Student: Which surface of the target does the binder cover? The target is an AP2 domain-containing protein from unclassified Euryarchaeota, and the binder is an antibody Fv.

Target sequence: MELGCGMRAMTVKGREYLYVWHYETRDGRRKQMYDYVGPAGDADARRRAGEALEAYTRRAVDEARRRLQASRIAAMAAGR

Starting heavy and light chains: VH: QVQLQESGAELVRPGASVKLSCKASGYDITDYLMNWVKQRPGQGLEWIGNIHAVMGHINYNQKFKDKATLTVDKSSNTAYIQLSSPTSEDSAVYYCTRTGFALLYWGQGTTLTVSA VL: DIQLTQSPALMSASPGEKVTMTCSASSSVHFVYWYQQKPRSSPKPWIYLNTMLASGVPARFSGSGSGTSYSLTISSMEAEDAATYYCQQVSGLLYTFGGGTKLELK

Tutor: It covers a set of strands and a neighboring helix. With each chain numbered sequentially, the heavy chain meets target Arg15, Tyr17, Tyr19 and Tyr36 on the strands and reaches the helix at Arg48 and Ala52. The light chain lies along helical Glu51, Ala55, Tyr56 and Arg59, and also meets Glu24 and Arg26. Every structure and outcome here is computed, with no experiment to confirm it.

Student: What happens to binding when the binder carries light F31L?

Tutor: Binding probably improves. In CDR-L1, Phe31 lies against target Ala55, Tyr56 and Arg59. Leucine keeps only Tyr56, while the light Gly65 backbone gains a hydrogen bond to Arg59. The smaller side chain may let the chain settle better against the helix. This mutant becomes the parent sequence, the best so far and the basis for further substitutions.

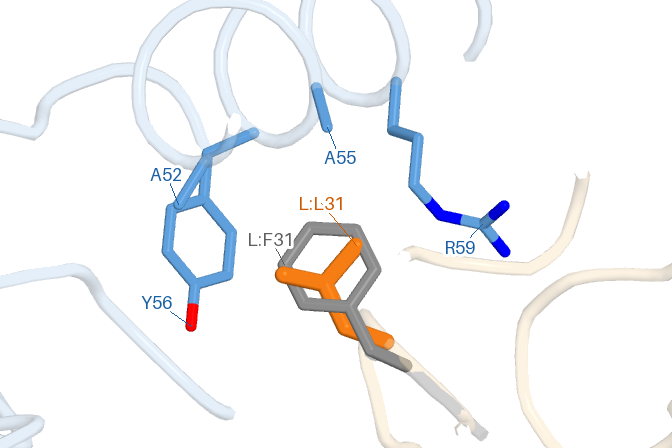
Light F31L beside target Ala52, Ala55, Tyr56 and Arg59, with the old side chain gray, the new one orange and target residues blue. Each close-up shows one of several predicted models, with close polar atoms joined by dashes; a bond that most other predictions lack is treated as absent in the text.

Student: Suppose heavy T30Q were present. Would this be a poorer binder?

Tutor: Yes, a poorer one by prediction. Thr30 in CDR-H1 has no consistent contact in the parent. Glutamine reaches target Arg15, but heavy Met55 leaves target Met10 and the light Gly65 hydrogen bond disappears. The extra reach may cost a good fit elsewhere.

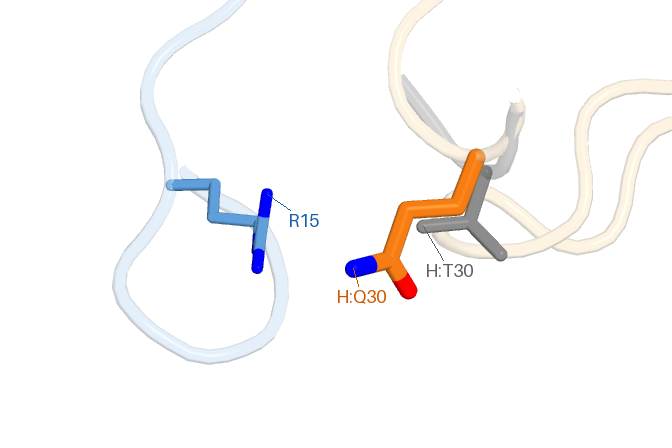
Heavy T30Q near target Arg15.

Student: With heavy M55F, would the binder hold on more firmly?

Tutor: No, less firmly, the model suggests. Met55 in CDR-H2 rests on target Met10, Val12, Tyr17 and Tyr19. Phenylalanine keeps these and adds Tyr36, but heavy His52 loses its packing on Tyr17, and heavy His57 its hydrogen bond to Tyr19. A rigid ring may disturb neighbors that flexible methionine accommodates.

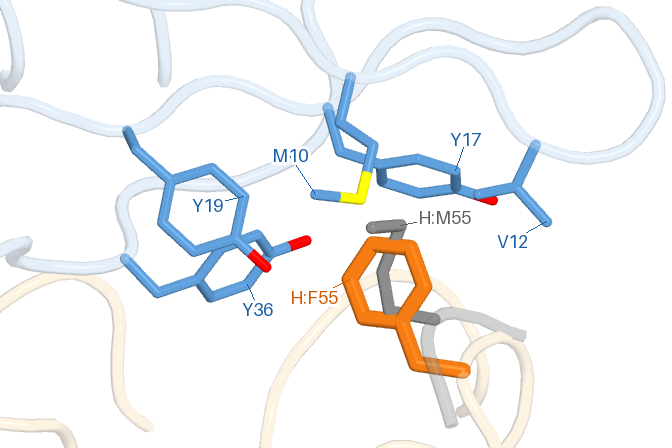
Heavy M55F among target Met10, Val12, Tyr17, Tyr19 and Tyr36.

Student: Following heavy A102F, how does the binder compare with the parent sequence?

Tutor: It is predicted to bind better. Ala102 in CDR-H3 makes no lasting contact, whereas phenylalanine lies against target Arg48, taking over from heavy Leu104. Light Tyr48 also gains packing and a hydrogen bond with target Glu51. An aromatic face suits arginine's long, flat-ended side chain, which may explain the gain. A102F joins the parent sequence.

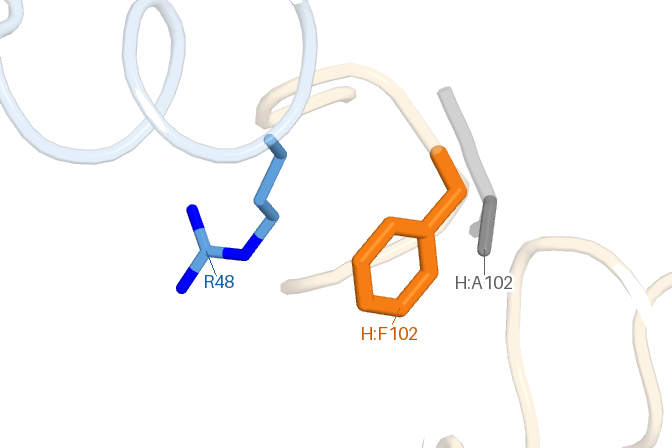
Heavy A102F beside target Arg48.

Student: What does heavy F101L do to binding?

Tutor: Binding probably deteriorates. Phe101 in CDR-H3 spans strands and helix, touching target Val20, Asp35, Val37, Arg48, Ala49 and Ala52. Leucine retains only Asp35, and heavy Phe102 comes off Arg48. Although hydrophobic, leucine seems too small to fill this space.

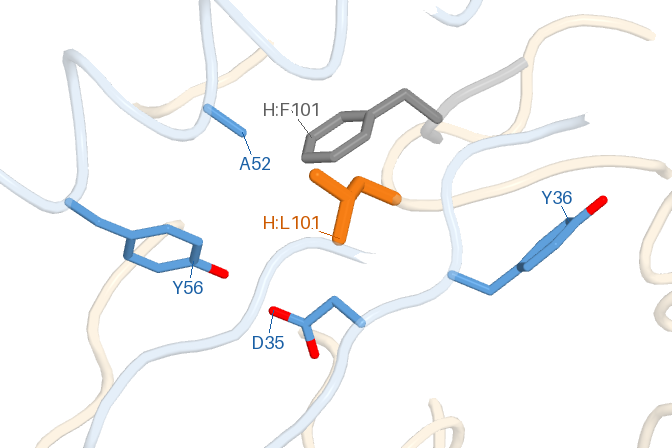
Heavy F101L near target Asp35, Tyr36, Ala52 and Tyr56, with the old binder overlaid on the new pose.

Student: Suppose it were heavy F101G. Would the binder be poorer?

Tutor: Yes, that is the prediction. Glycine only grazes target Tyr36 and Val37, giving up the ring's broad contact. Light Leu31 and Leu49 pick up target Ala55, but that apparently cannot make up for the missing side chain.

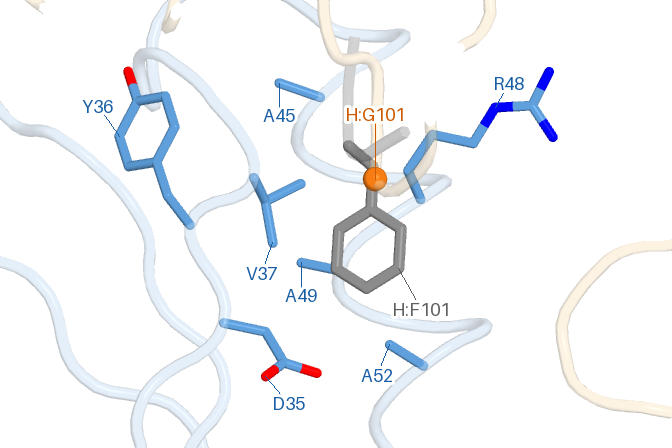
Heavy F101G amid target Asp35, Tyr36, Val37, Ala45, Arg48, Ala49 and Ala52.

Student: Would light Y48R give a firmer hold?

Tutor: No, a looser one is expected. This framework tyrosine packs against target Glu51 and hydrogen-bonds to it. Arginine forms a salt bridge with Glu51, but also puts positive charge near target Arg47, while heavy Phe102 loses target Arg48. Repulsion and lost packing may outweigh the new pairing.

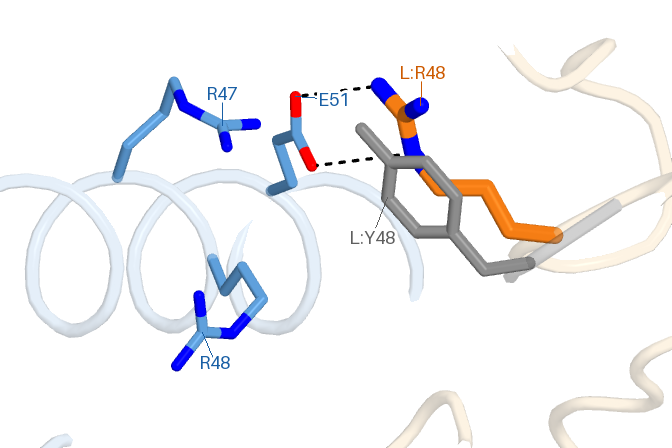
Light Y48R with target Arg47, Arg48 and Glu51.

Student: How does the light G92F mutant compare with the parent?

Tutor: It is predicted to bind far worse. Gly92 in CDR-L3 just brushes target Met33 and Tyr34. Phenylalanine presses on Glu24, Thr25, Arg26, Lys31 and Met33, with a backbone hydrogen bond to Glu24. However, heavy Val54 and His57 lose their packing on target Val12 and Tyr19. The bulky ring may shift the whole antibody.

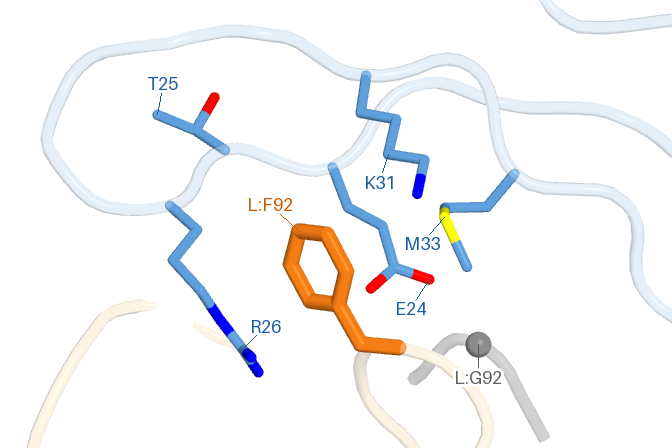
Light G92F near target Glu24, Thr25, Arg26, Lys31 and Met33, with the old binder overlaid on the new pose.

Student: What happens when the binder carries heavy R98G?

Tutor: Binding probably stays level. Arg98 in CDR-H3 forms a salt bridge with target Asp42, in a loop, and glycine offers no replacement. Some nearby packing goes too, but heavy Phe101 gains a backbone hydrogen bond with target Tyr36. Either the bridge is worth little or the rearrangement compensates. The parent keeps arginine.

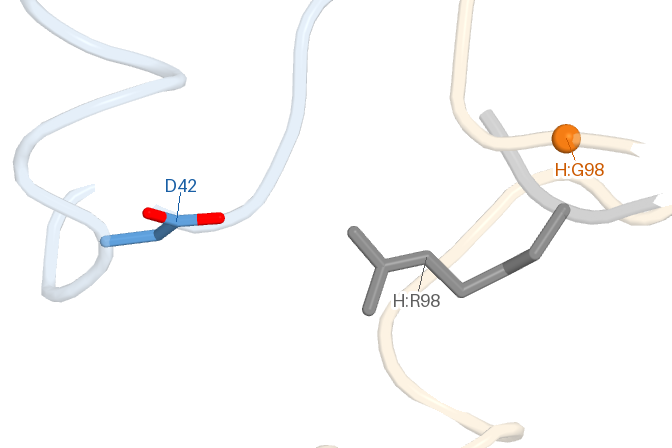
Heavy R98G near target Asp42.

Student: Suppose light Y48M were present. Would binding suffer?

Tutor: Yes, it is expected to. Methionine gives up the tyrosine's packing and hydrogen bond with target Glu51 and scarcely reaches target Arg48. Since arginine also fares worse here, an uncharged ring bearing a hydroxyl seems the better match.

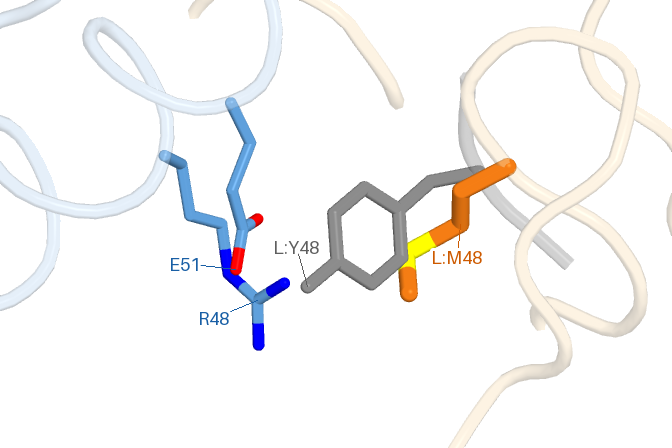
Light Y48M near target Arg48 and Glu51.

Student: Would the binder grip more firmly with light L93F?

Tutor: No, less firmly in the model. Leu93 in CDR-L3 only skims target Tyr34 and Tyr36. Phenylalanine sits against Tyr36, but heavy Met55 loses target Met10 and Val12, and heavy His57 loses its hydrogen bond to Tyr19. The local gain seems to come at the expense of CDR-H2.

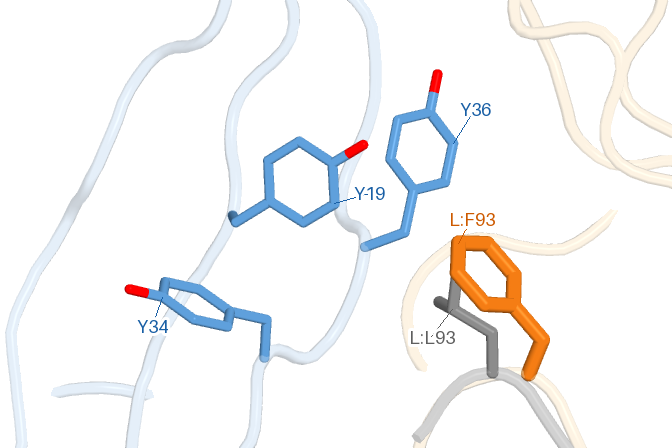
Light L93F beside target Tyr19, Tyr34 and Tyr36.

Student: Following heavy F101K, where does the binder stand against the parent?

Tutor: Its predicted binding is far worse. Lysine forms a salt bridge with target Asp35 but abandons the ring's other partners, and heavy Arg98 ends up near the like-charged target Arg48. As with leucine and glycine, the broad packing is gone, and a charge in this largely nonpolar space probably adds to the cost.

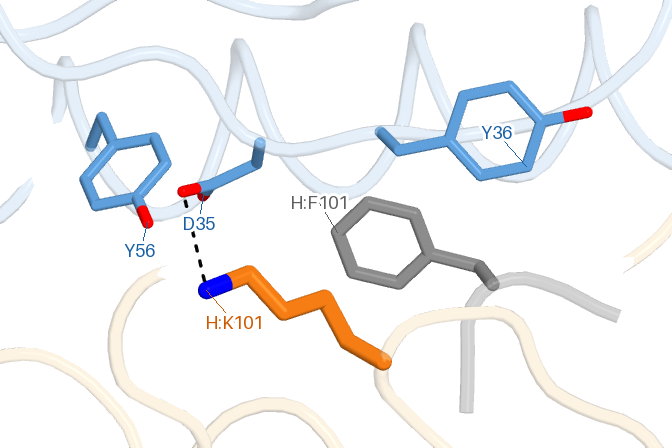
Heavy F101K near target Asp35, Tyr36 and Tyr56, with the old binder overlaid on the new pose.

Student: What becomes of binding with light G92W?

Tutor: It probably deteriorates a great deal. Where glycine hardly touches the target, tryptophan lies on Lys31 and Met33. Meanwhile heavy His57 loses its hold on target Tyr19, and heavy Met55 leaves Met10. As with phenylalanine, a large ring here appears to unsettle the heavy chain's fit.

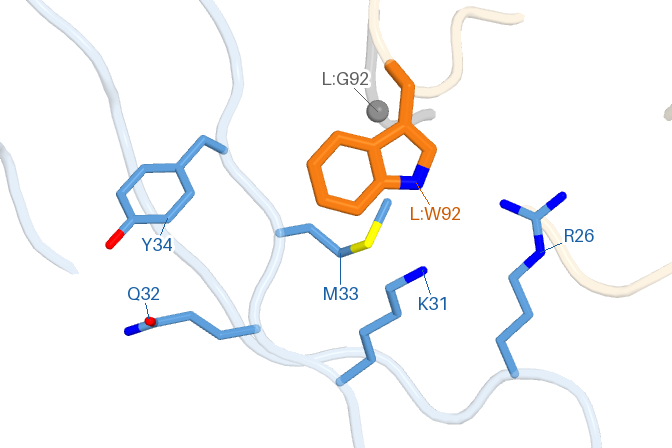
Light G92W beside target Arg26, Lys31, Gln32, Met33 and Tyr34.

Student: Suppose the substitution were heavy H57Y. Would the binder be poorer?

Tutor: Yes, poorer according to the prediction. His57 in CDR-H2 both packs against target Tyr19 and hydrogen-bonds to it, while tyrosine keeps only the bond. The light chain also loses hydrogen bonds to target Glu24 and Arg59. The compact histidine may allow a closer fit.

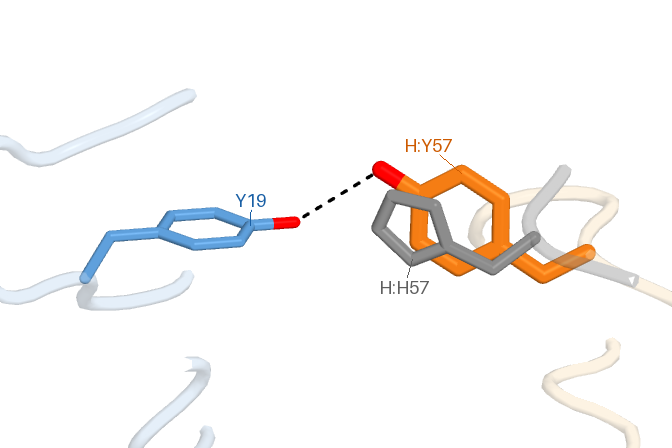
Heavy H57Y beside target Tyr19.

Student: Would light N50K tighten the hold?

Tutor: No, it is expected to loosen it. Asn50 in CDR-L2 is marginally in touch with target Arg59. Lysine finds no stable partner, and the light His30 backbone loses its hydrogen bond to Arg59. Positive charge near that arginine may be unfavorable, though the contacts show no direct repulsion.

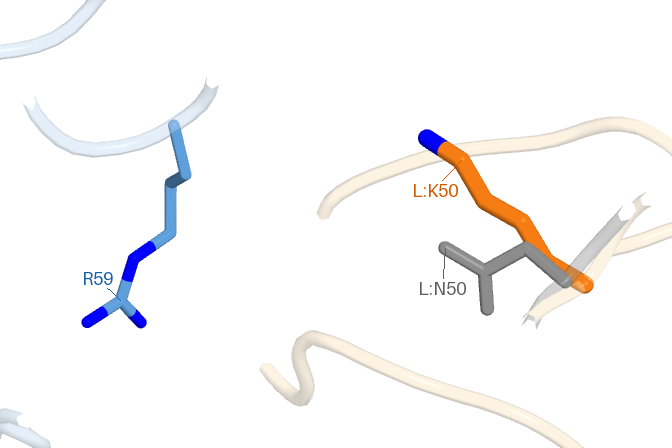
Light N50K near target Arg59.

Student: With light H30G, M52R and G92N together, how does the binder compare with the parent?

Tutor: It is predicted to bind better. In CDR-L1, Gly30 gives up histidine's hydrogen bond to target His22, its packing on Tyr56 and the backbone bond to Arg59. In CDR-L2, Met52 hardly reaches target Glu51, but Arg52 packs against it and forms salt bridges with Glu51 and Glu54. Asn92 rests on target Met33 and hydrogen-bonds to the Tyr34 backbone. These pairings make chemical sense, but no substitution is tested alone, so none can take the credit. All three enter the parent sequence.

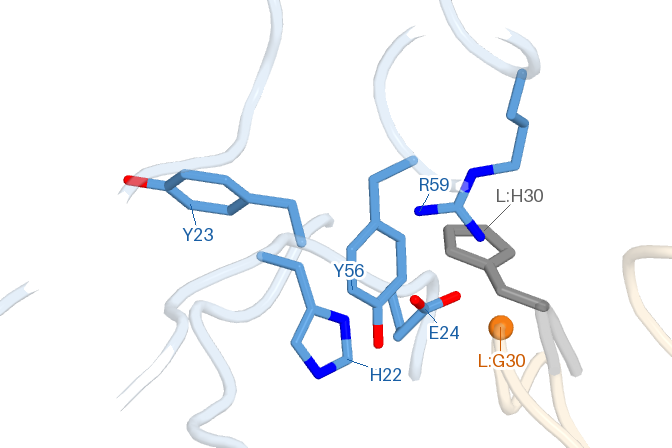
Light H30G near target His22, Tyr23, Glu24, Tyr56 and Arg59.

Student: What happens when heavy T30A, heavy M55F and light L31F are combined?

Tutor: Binding probably deteriorates. Heavy Thr30 hydrogen-bonds to target Arg15 in this parent, which alanine's side chain cannot do. Heavy Phe55 adds target Val12 and Tyr36, and light Phe31 adds Ala55, but heavy Leu33 and His52 lose packing on Tyr36 and Tyr17, respectively. Both phenylalanines are less favorable in earlier comparisons, though this mutant cannot separate the three effects.

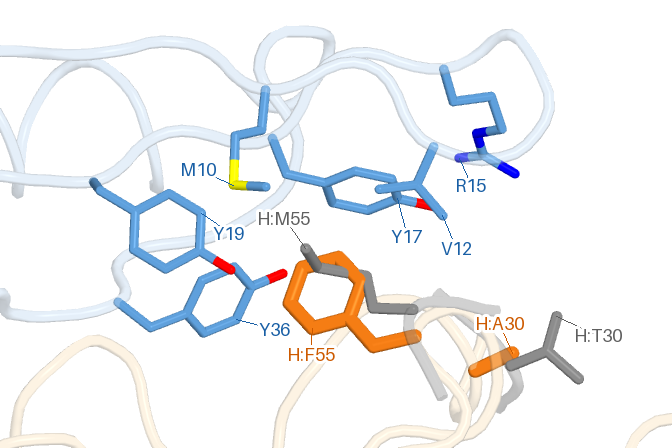
Heavy M55F and T30A with target Met10, Val12, Arg15, Tyr17, Tyr19 and Tyr36.

Student: Suppose light T51S were present. Would this be a poorer binder?

Tutor: No, it is predicted to be about as good as before. Neither threonine nor serine at this CDR-L2 position keeps contact with the target, so removing a methyl group plausibly matters little. The parent keeps threonine.

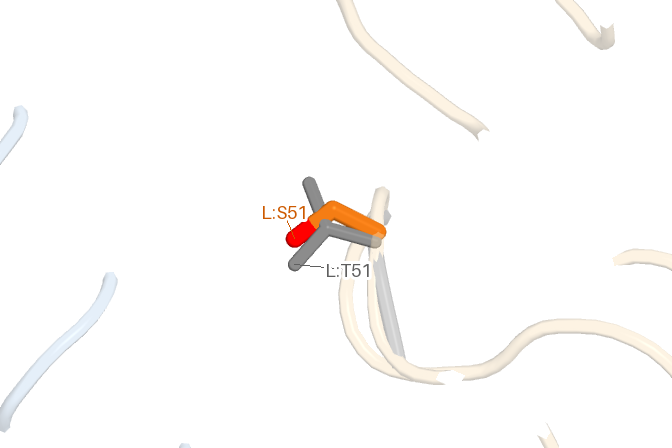
Light T51S, with no target residue close enough to draw.

Student: Which design is best overall?

Tutor: The one carrying heavy A102F with light H30G, F31L, M52R and G92N. It is predicted to bind far better than the starting antibody, and its modelled interface is confident.

Final heavy and light chains: VH: QVQLQESGAELVRPGASVKLSCKASGYDITDYLMNWVKQRPGQGLEWIGNIHAVMGHINYNQKFKDKATLTVDKSSNTAYIQLSSPTSEDSAVYYCTRTGFFLLYWGQGTTLTVSA VL: DIQLTQSPALMSASPGEKVTMTCSASSSVGLVYWYQQKPRSSPKPWIYLNTRLASGVPARFSGSGSGTSYSLTISSMEAEDAATYYCQQVSNLLYTFGGGTKLELK

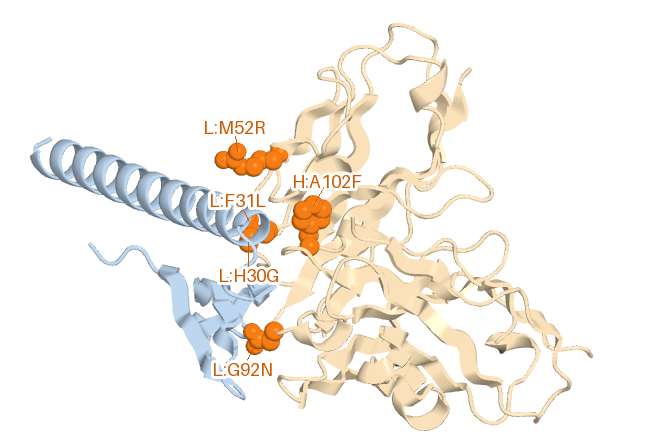
The final complex, with the target pale blue, the binder pale orange and side chains that differ from the start as orange spheres.

Student: So what does this target want from a binder?

Tutor: The predictions favor aromatic side chains at specific places: heavy Phe101 between strands and helix, heavy Phe102 against target Arg48, and light Tyr48 bonding to target Glu51. They prefer leucine to phenylalanine at light 31, beside target Tyr56. Over the strand tyrosines, they favor flexible heavy Met55 and compact heavy His57, with leucine at light 93.

The best model also pairs heavy Asp28, Thr30 and Asp31 with target Arg15. It has glycine at light 30, arginine at light 52 facing the helix's glutamates, and asparagine at light 92, though those three are supported only as a set.

The predictions disfavor large rings at light 92, smaller or charged replacements for heavy Phe101, and positive charge at light 48 or 50. An added contact or salt bridge often accompanies weaker predicted binding here, so judge each substitution by what the whole interface keeps.